# Fitting an antibody to an AlpA family protein

A lysine projects from a helix of the target, an AlpA family phage regulatory protein from Alphaproteobacteria, and meets both acidic and aromatic side chains of the starting antibody Fv. Every structure and outcome here is computed by a predictive model, and none comes from a binding experiment.

Target sequence: MSTTNLNISVIEKRMFKETEAASYAGLPVKHFKIACPVQPIQLRQGVLLWDKRDLDLWIDDVKTGTQATTHDAILARL

Starting Fv: VH: EVQLQESGAELMKPGASVKISCKATGYTFTDDFMEWIKQRPGHSLEWIGEIDPEDGEPYYNEKVKGKVTFTADASSNTAYMQLSSLTSEDSAVYYCARGGSGFEYWGQGTTLTVSS VL: DIELTQSPATLSVTPGDSVSLSCRASQSSSNYAHWYQQKSHESPRLLIKYTNALESGIPSRFSGSGSGTDFTLSINSVETEDFGVYFCQQKYNGRYTFGGGTKLDIK

Folding the sequences together gives this model.
Amino acid sequence: MSTTNLNISVIEKRMFKETEAASYAGLPVKHFKIACPVQPIQLRQGVLLWDKRDLDLWIDDVKTGTQATTHDAILARL
Amino acid sequence: EVQLQESGAELMKPGASVKISCKATGYTFTDDFMEWIKQRPGHSLEWIGEIDPEDGEPYYNEKVKGKVTFTADASSNTAYMQLSSLTSEDSAVYYCARGGSGFEYWGQGTTLTVSS
Amino acid sequence: DIELTQSPATLSVTPGDSVSLSCRASQSSSNYAHWYQQKSHESPRLLIKYTNALESGIPSRFSGSGSGTDFTLSINSVETEDFGVYFCQQKYNGRYTFGGGTKLDIK
């Protein structure tokens, strides 16, 4: 009887397309489109990506209330 | 192809009510908010509000509170805006638009004329 | 509420000129703005979203820039089909706001 070893590595994603960014923020895509103030990066024509660190900063600001506009926008949709 | 088809032009008397429709095709109607925009002749675009067609929840610009009512019918892929107690200030072109970060798809506009 | 102030209100140019249209927000809000073109008797057309991302089918002579409260739409070598009114847009505190518009006219 031989044994098989599985090596699984997981690479944490840094750049998200819109559907992934919405999922990361815990929002339906249509609500993410409305609520998120983060400027995406244009990698090339027609390709927009959201940086996880920018999303994290936004979420942290909502948690602390330091960006009132973002905080109010999320509360208005909830 | 995404298309938003609005109802036809309306000529109304002061004090009446009108209901403008916006039928969506070419995408899943409940995937995005439906936006409503007013443009008086020679004026800028004025955002009136939006509706989530999935649960029917409307969100209004405070400036139009009490003037407009949004509804949506997911079975017919149609959003509606009702304007009540019409005055000459309500004479404008009214657009629906598919919501998003930017409004990529617009209806053709509904011209409303309110005159005695 | 924020106000978006567009300047100049009217810009008269000859085809081939390069122009810049200004949009200024009254306070810091979203870190981006969207730009629309409206020709006579037409619905608005989205040109640029997220300050600098050209929509599909928009000529490369259009570009956008800016951050914070100051945003610019630039047209390199204006063509006759570019005449019309240009609007900027932001979302702030659950509300969309459009600028007053800049009319691009033939000189």

Binder residues carry H: for the heavy chain or L: for the light chain, numbered sequentially along each. Target residues have no prefix. That lysine is K30, and its helix also holds H31, K33 and I34. A loop follows from C36 to P40.

## Around the helix and the adjoining loop

Problem 1. What follows from G to A at position H:102 in CDR-H3, together with K to Y at position L:91 in CDR-L3?

Solution. Predicted affinity rises, and this becomes the working design. L:Y91 still rests against I34, giving up the lysine's hydrogen bond to that backbone but removing a positive charge near R77. Light-chain contacts appear at Q42 and L48, while one at V38 goes. Relief of repulsion may help, though H:102, without lasting contact in either form, could also contribute.

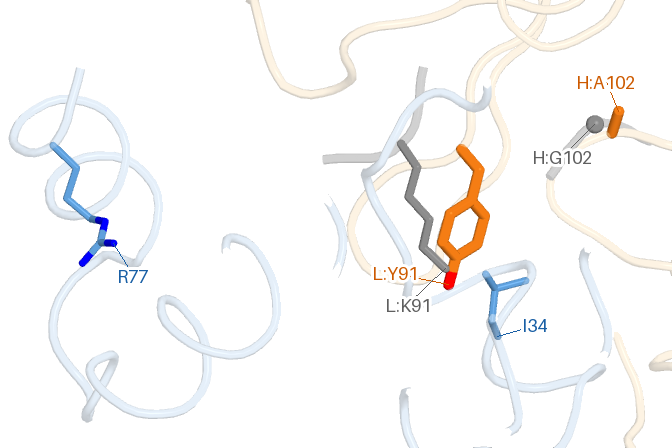
K to Y at L:91 and G to A at H:102 near I34 and R77, with old side chains gray, new ones orange and target residues blue. Dashes in these pictures mark polar contacts in a single prediction; some don't hold up in repeat predictions, and the text doesn't count them.

Problem 2. How does the design fare with F to H at position H:33 in CDR-H1 and N to Q at position L:52 in CDR-L2?

Solution. Its predicted affinity falls. Phenylalanine lies against K30 and H31, whereas the smaller, more polar histidine keeps only K30. L:52 grazes Q39 and Q42 either way, and L:K49 loses its packing against L48. Reduced packing is a plausible cause, but neither substitution is tested alone.

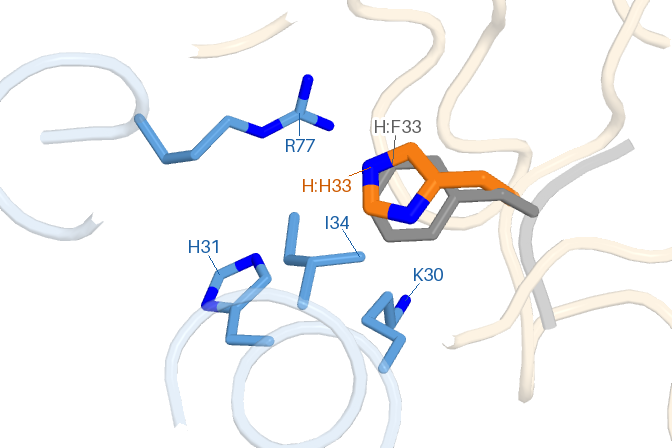
F to H at H:33, with K30, H31, I34 and R77.

Problem 3. What does S to Q at position H:101 in CDR-H3 do?

Solution. Predicted affinity falls. Serine only brushes K33 and I34, while glutamine hydrogen-bonds to their backbones. However, L:Y32 loses its bond to the C36 backbone and L:Y50 its packing against W50, so the new bonds may cost more than they return.

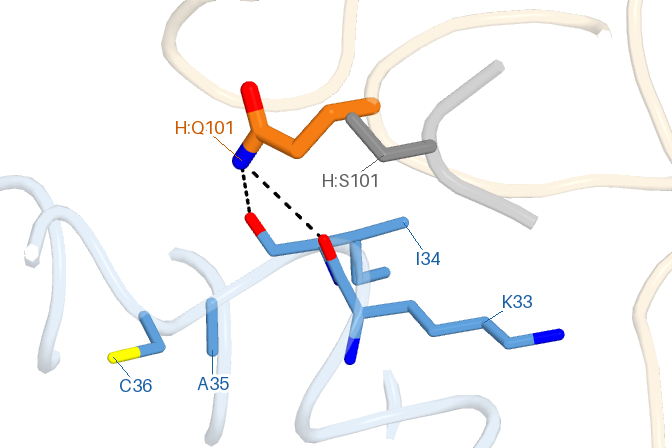
S to Q at H:101, with K33, I34, A35 and C36.

Problem 4. What about S to L at position H:101, paired with Y to F at position L:32 in CDR-L1?

Solution. Predicted affinity rises, and both substitutions are kept. Lacking the hydroxyl, L:F32 gives up the bond to C36 and spreads from Q39 onto P37 and V38, nonpolar residues suited to a plain ring. H:L101 only skims the helix here, and L:A53 leaves Q42. Better loop packing may explain the gain, although the credit cannot be divided.

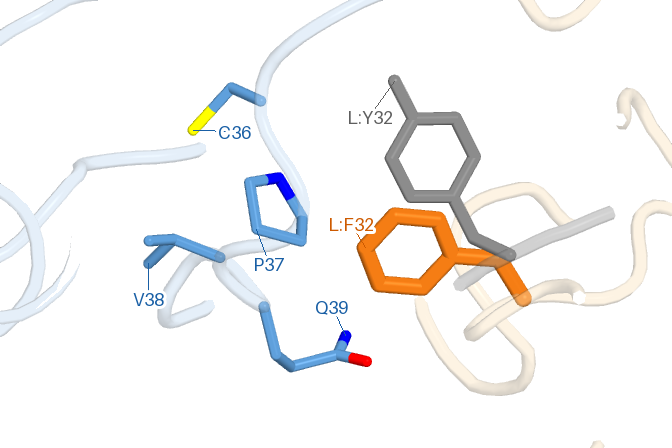
Y to F at L:32, with C36, P37, V38 and Q39.

## The rim and the helix face

Problem 5. Does Y to K at position H:59 in CDR-H2 change anything?

Solution. It brings a rise in predicted affinity and joins the working design. The tyrosine, which lies against R77 in the starting complex, has no persistent contact by now, and neither does the lysine. The contacts do not explain this result.

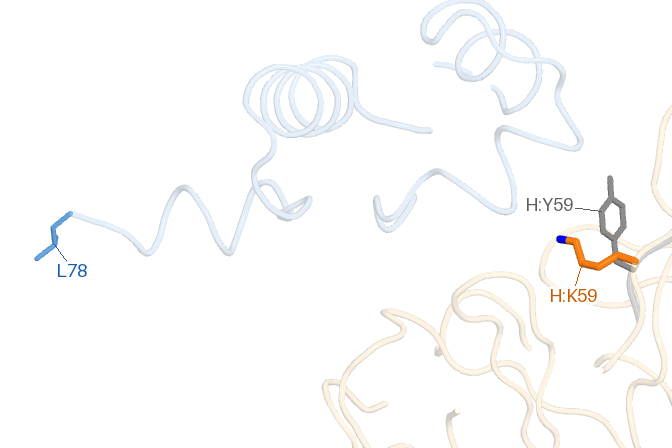
Y to K at H:59, with L78.

Problem 6. What comes of D to Q at position H:32 in CDR-H1 with Y to W at position L:91?

Solution. Predicted affinity falls sharply. The salt bridge from H:32 to K33 becomes a hydrogen bond, and H:L101, which now packs against K33 in the working design, loses that contact. H:D52 gains packing against K30, and L:W91 stays on I34. The lost charge pairing is a likely cause, though tryptophan's bulk may matter too.

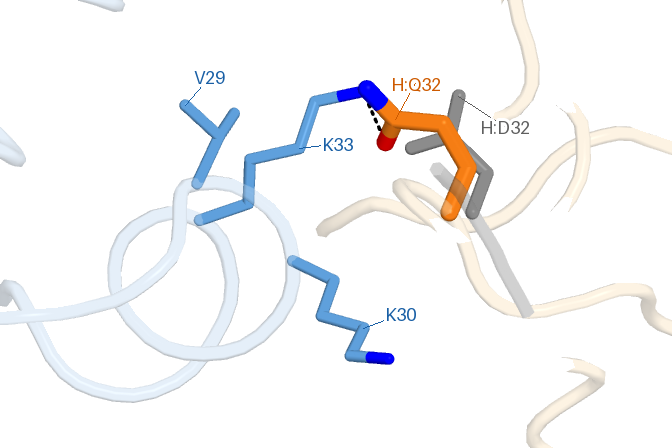
D to Q at H:32, with V29, K30 and K33.

Problem 7. How does Y to L at position L:96 in CDR-L3 turn out?

Solution. Predicted affinity holds about level, and the tyrosine stays. Its faint touch on I34 disappears with leucine, while H:F33 gains packing there, perhaps compensating.

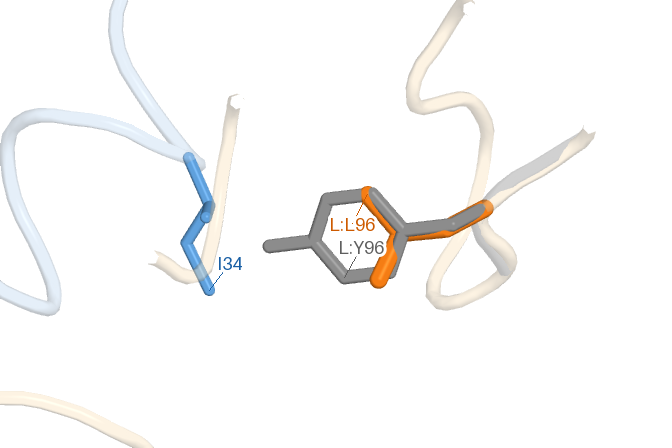
Y to L at L:96, with I34.

Problem 8. What is the effect of D to T at position H:31 in CDR-H1 and K to R at framework position L:49?

Solution. There is little change in predicted affinity, and neither is adopted. Before and after, H:31 only grazes K30 and L:49 only grazes L48, which may explain their tolerance. H:L101 loses its packing against K33 without an evident net cost.

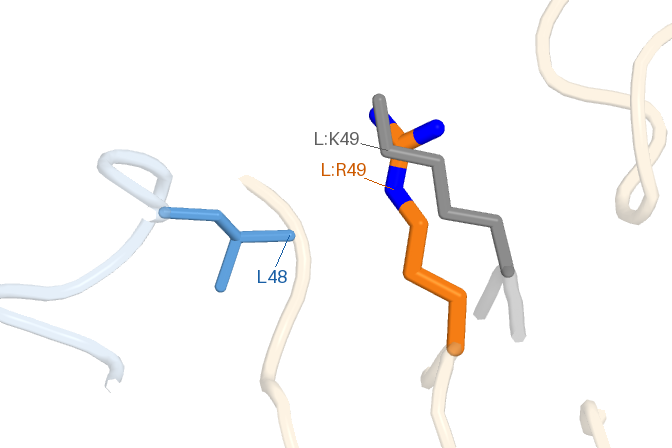
K to R at L:49, with L48.

## The heavy-chain loops at the helix

Problem 9. What happens with T to V at position H:30 in CDR-H1 and L to W at position H:101?

Solution. Predicted affinity falls steeply. H:30 bonds to K30 through its backbone, so valine preserves that link. Tryptophan presses against K33, I34 and C36 and hydrogen-bonds to the K33 and C36 backbones, while L:A53 leaves L48. The large ring may disturb the wider fit despite its added contacts, though valine's part is unresolved.

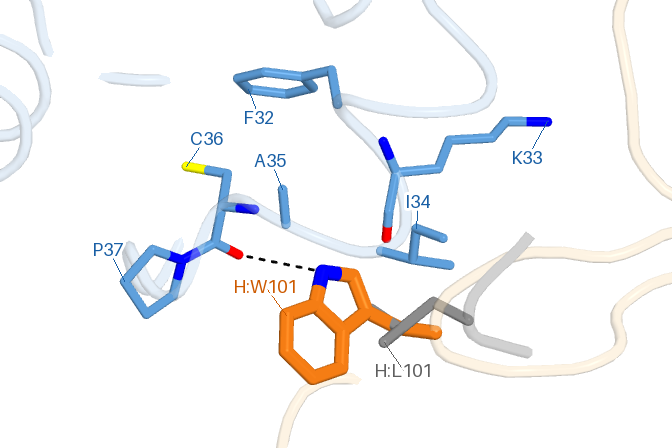
L to W at H:101, with the target stretch from F32 to P37.

Problem 10. And F to W at position H:33, alone?

Solution. Predicted affinity is essentially unchanged, so phenylalanine remains. Tryptophan extends the packing from K30 to H31 and I34. There appears to be room for a larger ring, but no clear reward.

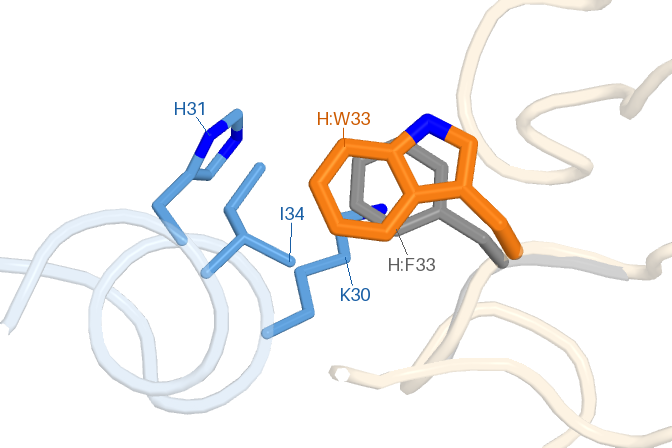
F to W at H:33, with K30, H31 and I34.

Problem 11. Where does G to R at position H:100 in CDR-H3 lead?

Solution. It leads to a fall in predicted affinity. Glycine hardly reaches K33 and I34, whereas arginine forms a salt bridge with E18 and lies against V29. L:Y50 gains packing against K33, but the bridge between H:D32 and K33 breaks, apparently a poor exchange.

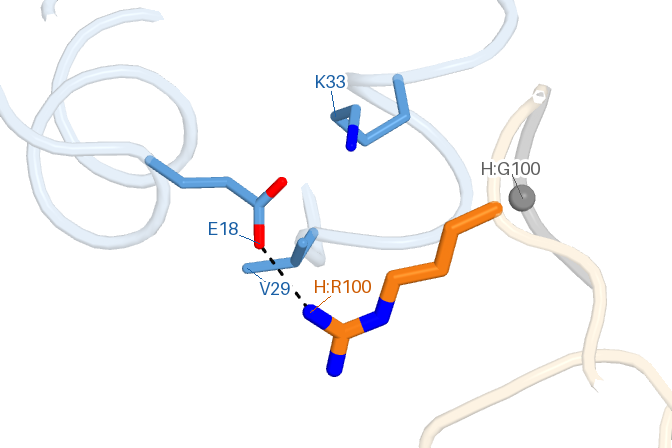
G to R at H:100, with E18, V29 and K33.

Problem 12. What if G to I at position H:100 accompanies E to Q at position H:54 in CDR-H2?

Solution. Predicted affinity falls a long way, and the antibody sits differently on the target. Neutral H:Q54 loses the salt bridge to K30. H:I100 packs against H31 and A35, with its backbone bonding to H31. Either the missing charge or the bulk replacing glycine could drive the shift.

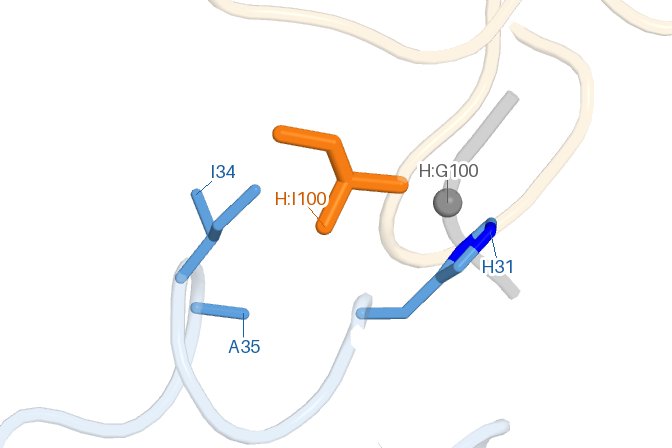
G to I at H:100, with H31, I34 and A35, the old binder overlaid on the new pose.

## Packing along the helix and loop

Problem 13. How do L to V at position H:101 and E to Q at position L:55 in CDR-L2 perform?

Solution. With this pair, predicted affinity falls. The shorter valine merely brushes K33 and I34, where leucine packs against K33. L:55 keeps its backbone bond to Q45. Reduced reach may matter, but design 8 loses the same packing with little effect, so valine's branching or the removed charge may contribute.

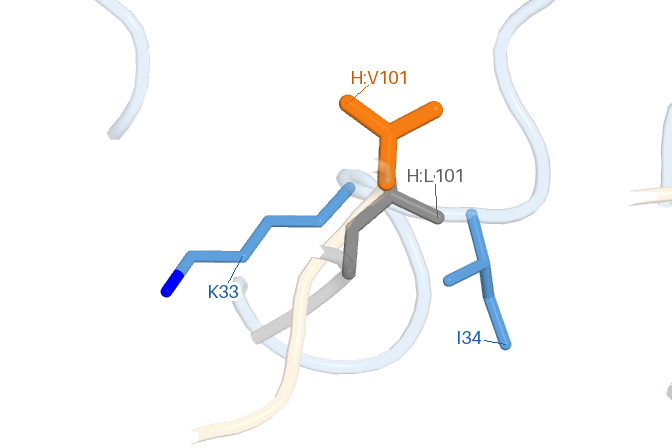
L to V at H:101, with K33 and I34.

Problem 14. What results from F to V at position L:32 with K to L at position L:49?

Solution. A large fall in predicted affinity follows. Valine loses P37 and V38 and scarcely reaches Q39, while L:49 remains marginal at L48. L:Y50 trades packing against W50 for Q39, L:N31 loses its bond to the P37 backbone, and L:A53 leaves L48. The ring may help seat the light chain, though this pair does not isolate it.

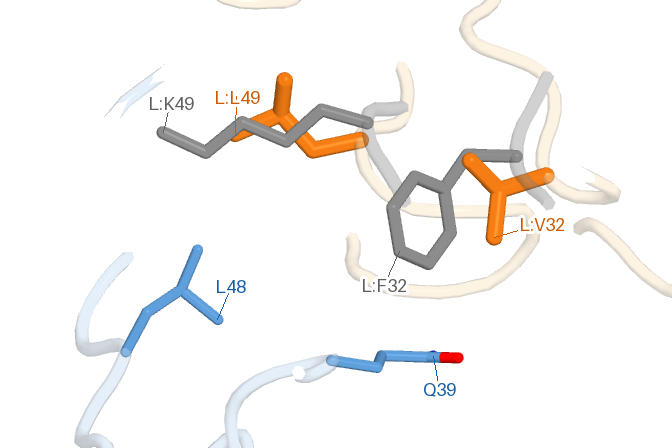
F to V at L:32 and K to L at L:49, with Q39 and L48, the old binder overlaid on the new pose.

Problem 15. What do D to Y at position H:32 and F to L at position H:33 do together?

Solution. Predicted affinity falls. Tyrosine replaces the K33 salt bridge with glancing contact at K30 and K33, while leucine still rests against K30. H:L101 loses its K33 packing and L:N52 its bond to Q39. The missing acid is again a suspect, alongside the missing ring.

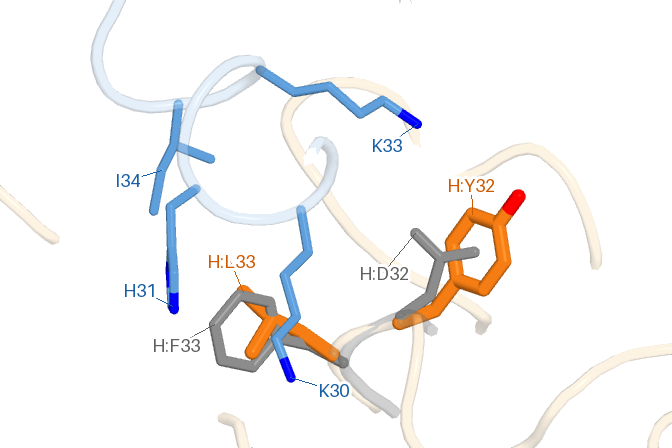
D to Y at H:32 and F to L at H:33, with K30, H31, K33 and I34.

## The whole interface

Design 5 is the best overall, with predicted affinity far above the start. It carries H:K59, H:L101, H:A102, L:F32 and L:Y91.

Final Fv: VH: EVQLQESGAELMKPGASVKISCKATGYTFTDDFMEWIKQRPGHSLEWIGEIDPEDGEPKYNEKVKGKVTFTADASSNTAYMQLSSLTSEDSAVYYCARGGLAFEYWGQGTTLTVSS VL: DIELTQSPATLSVTPGDSVSLSCRASQSSSNFAHWYQQKSHESPRLLIKYTNALESGIPSRFSGSGSGTDFTLSINSVETEDFGVYFCQQYYNGRYTFGGGTKLDIK

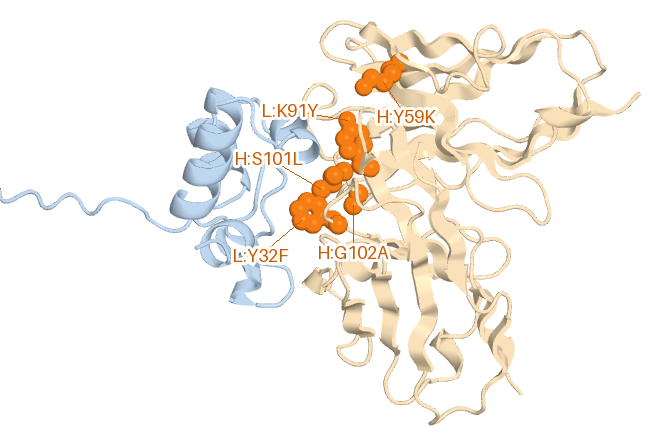
The final complex, with the target pale blue, the binder pale orange and side chains that differ from the start as orange spheres.

At the helix, the predictions favor acids facing the lysines: H:D52 and H:E54 for K30, and H:D32 for K33. Around them, they favor phenylalanine or tryptophan at H:33, glycine at H:100, leucine at H:101 and tyrosine at L:91 against I34. Along the loop and beyond, the favored design lays L:F32 across P37 to Q39 and L:Y50 against P40, L48 and W50, with light-chain backbone bonds to Q42 and Q45. Several of these preferences rest on paired substitutions, and H:D52 and L:Y50 are never varied.

The predictions argue against neutralizing the bridging acids, putting bulk at H:100 or shrinking the L:32 ring. They also discourage adding contacts from CDR-H3 when established ones elsewhere are lost in return.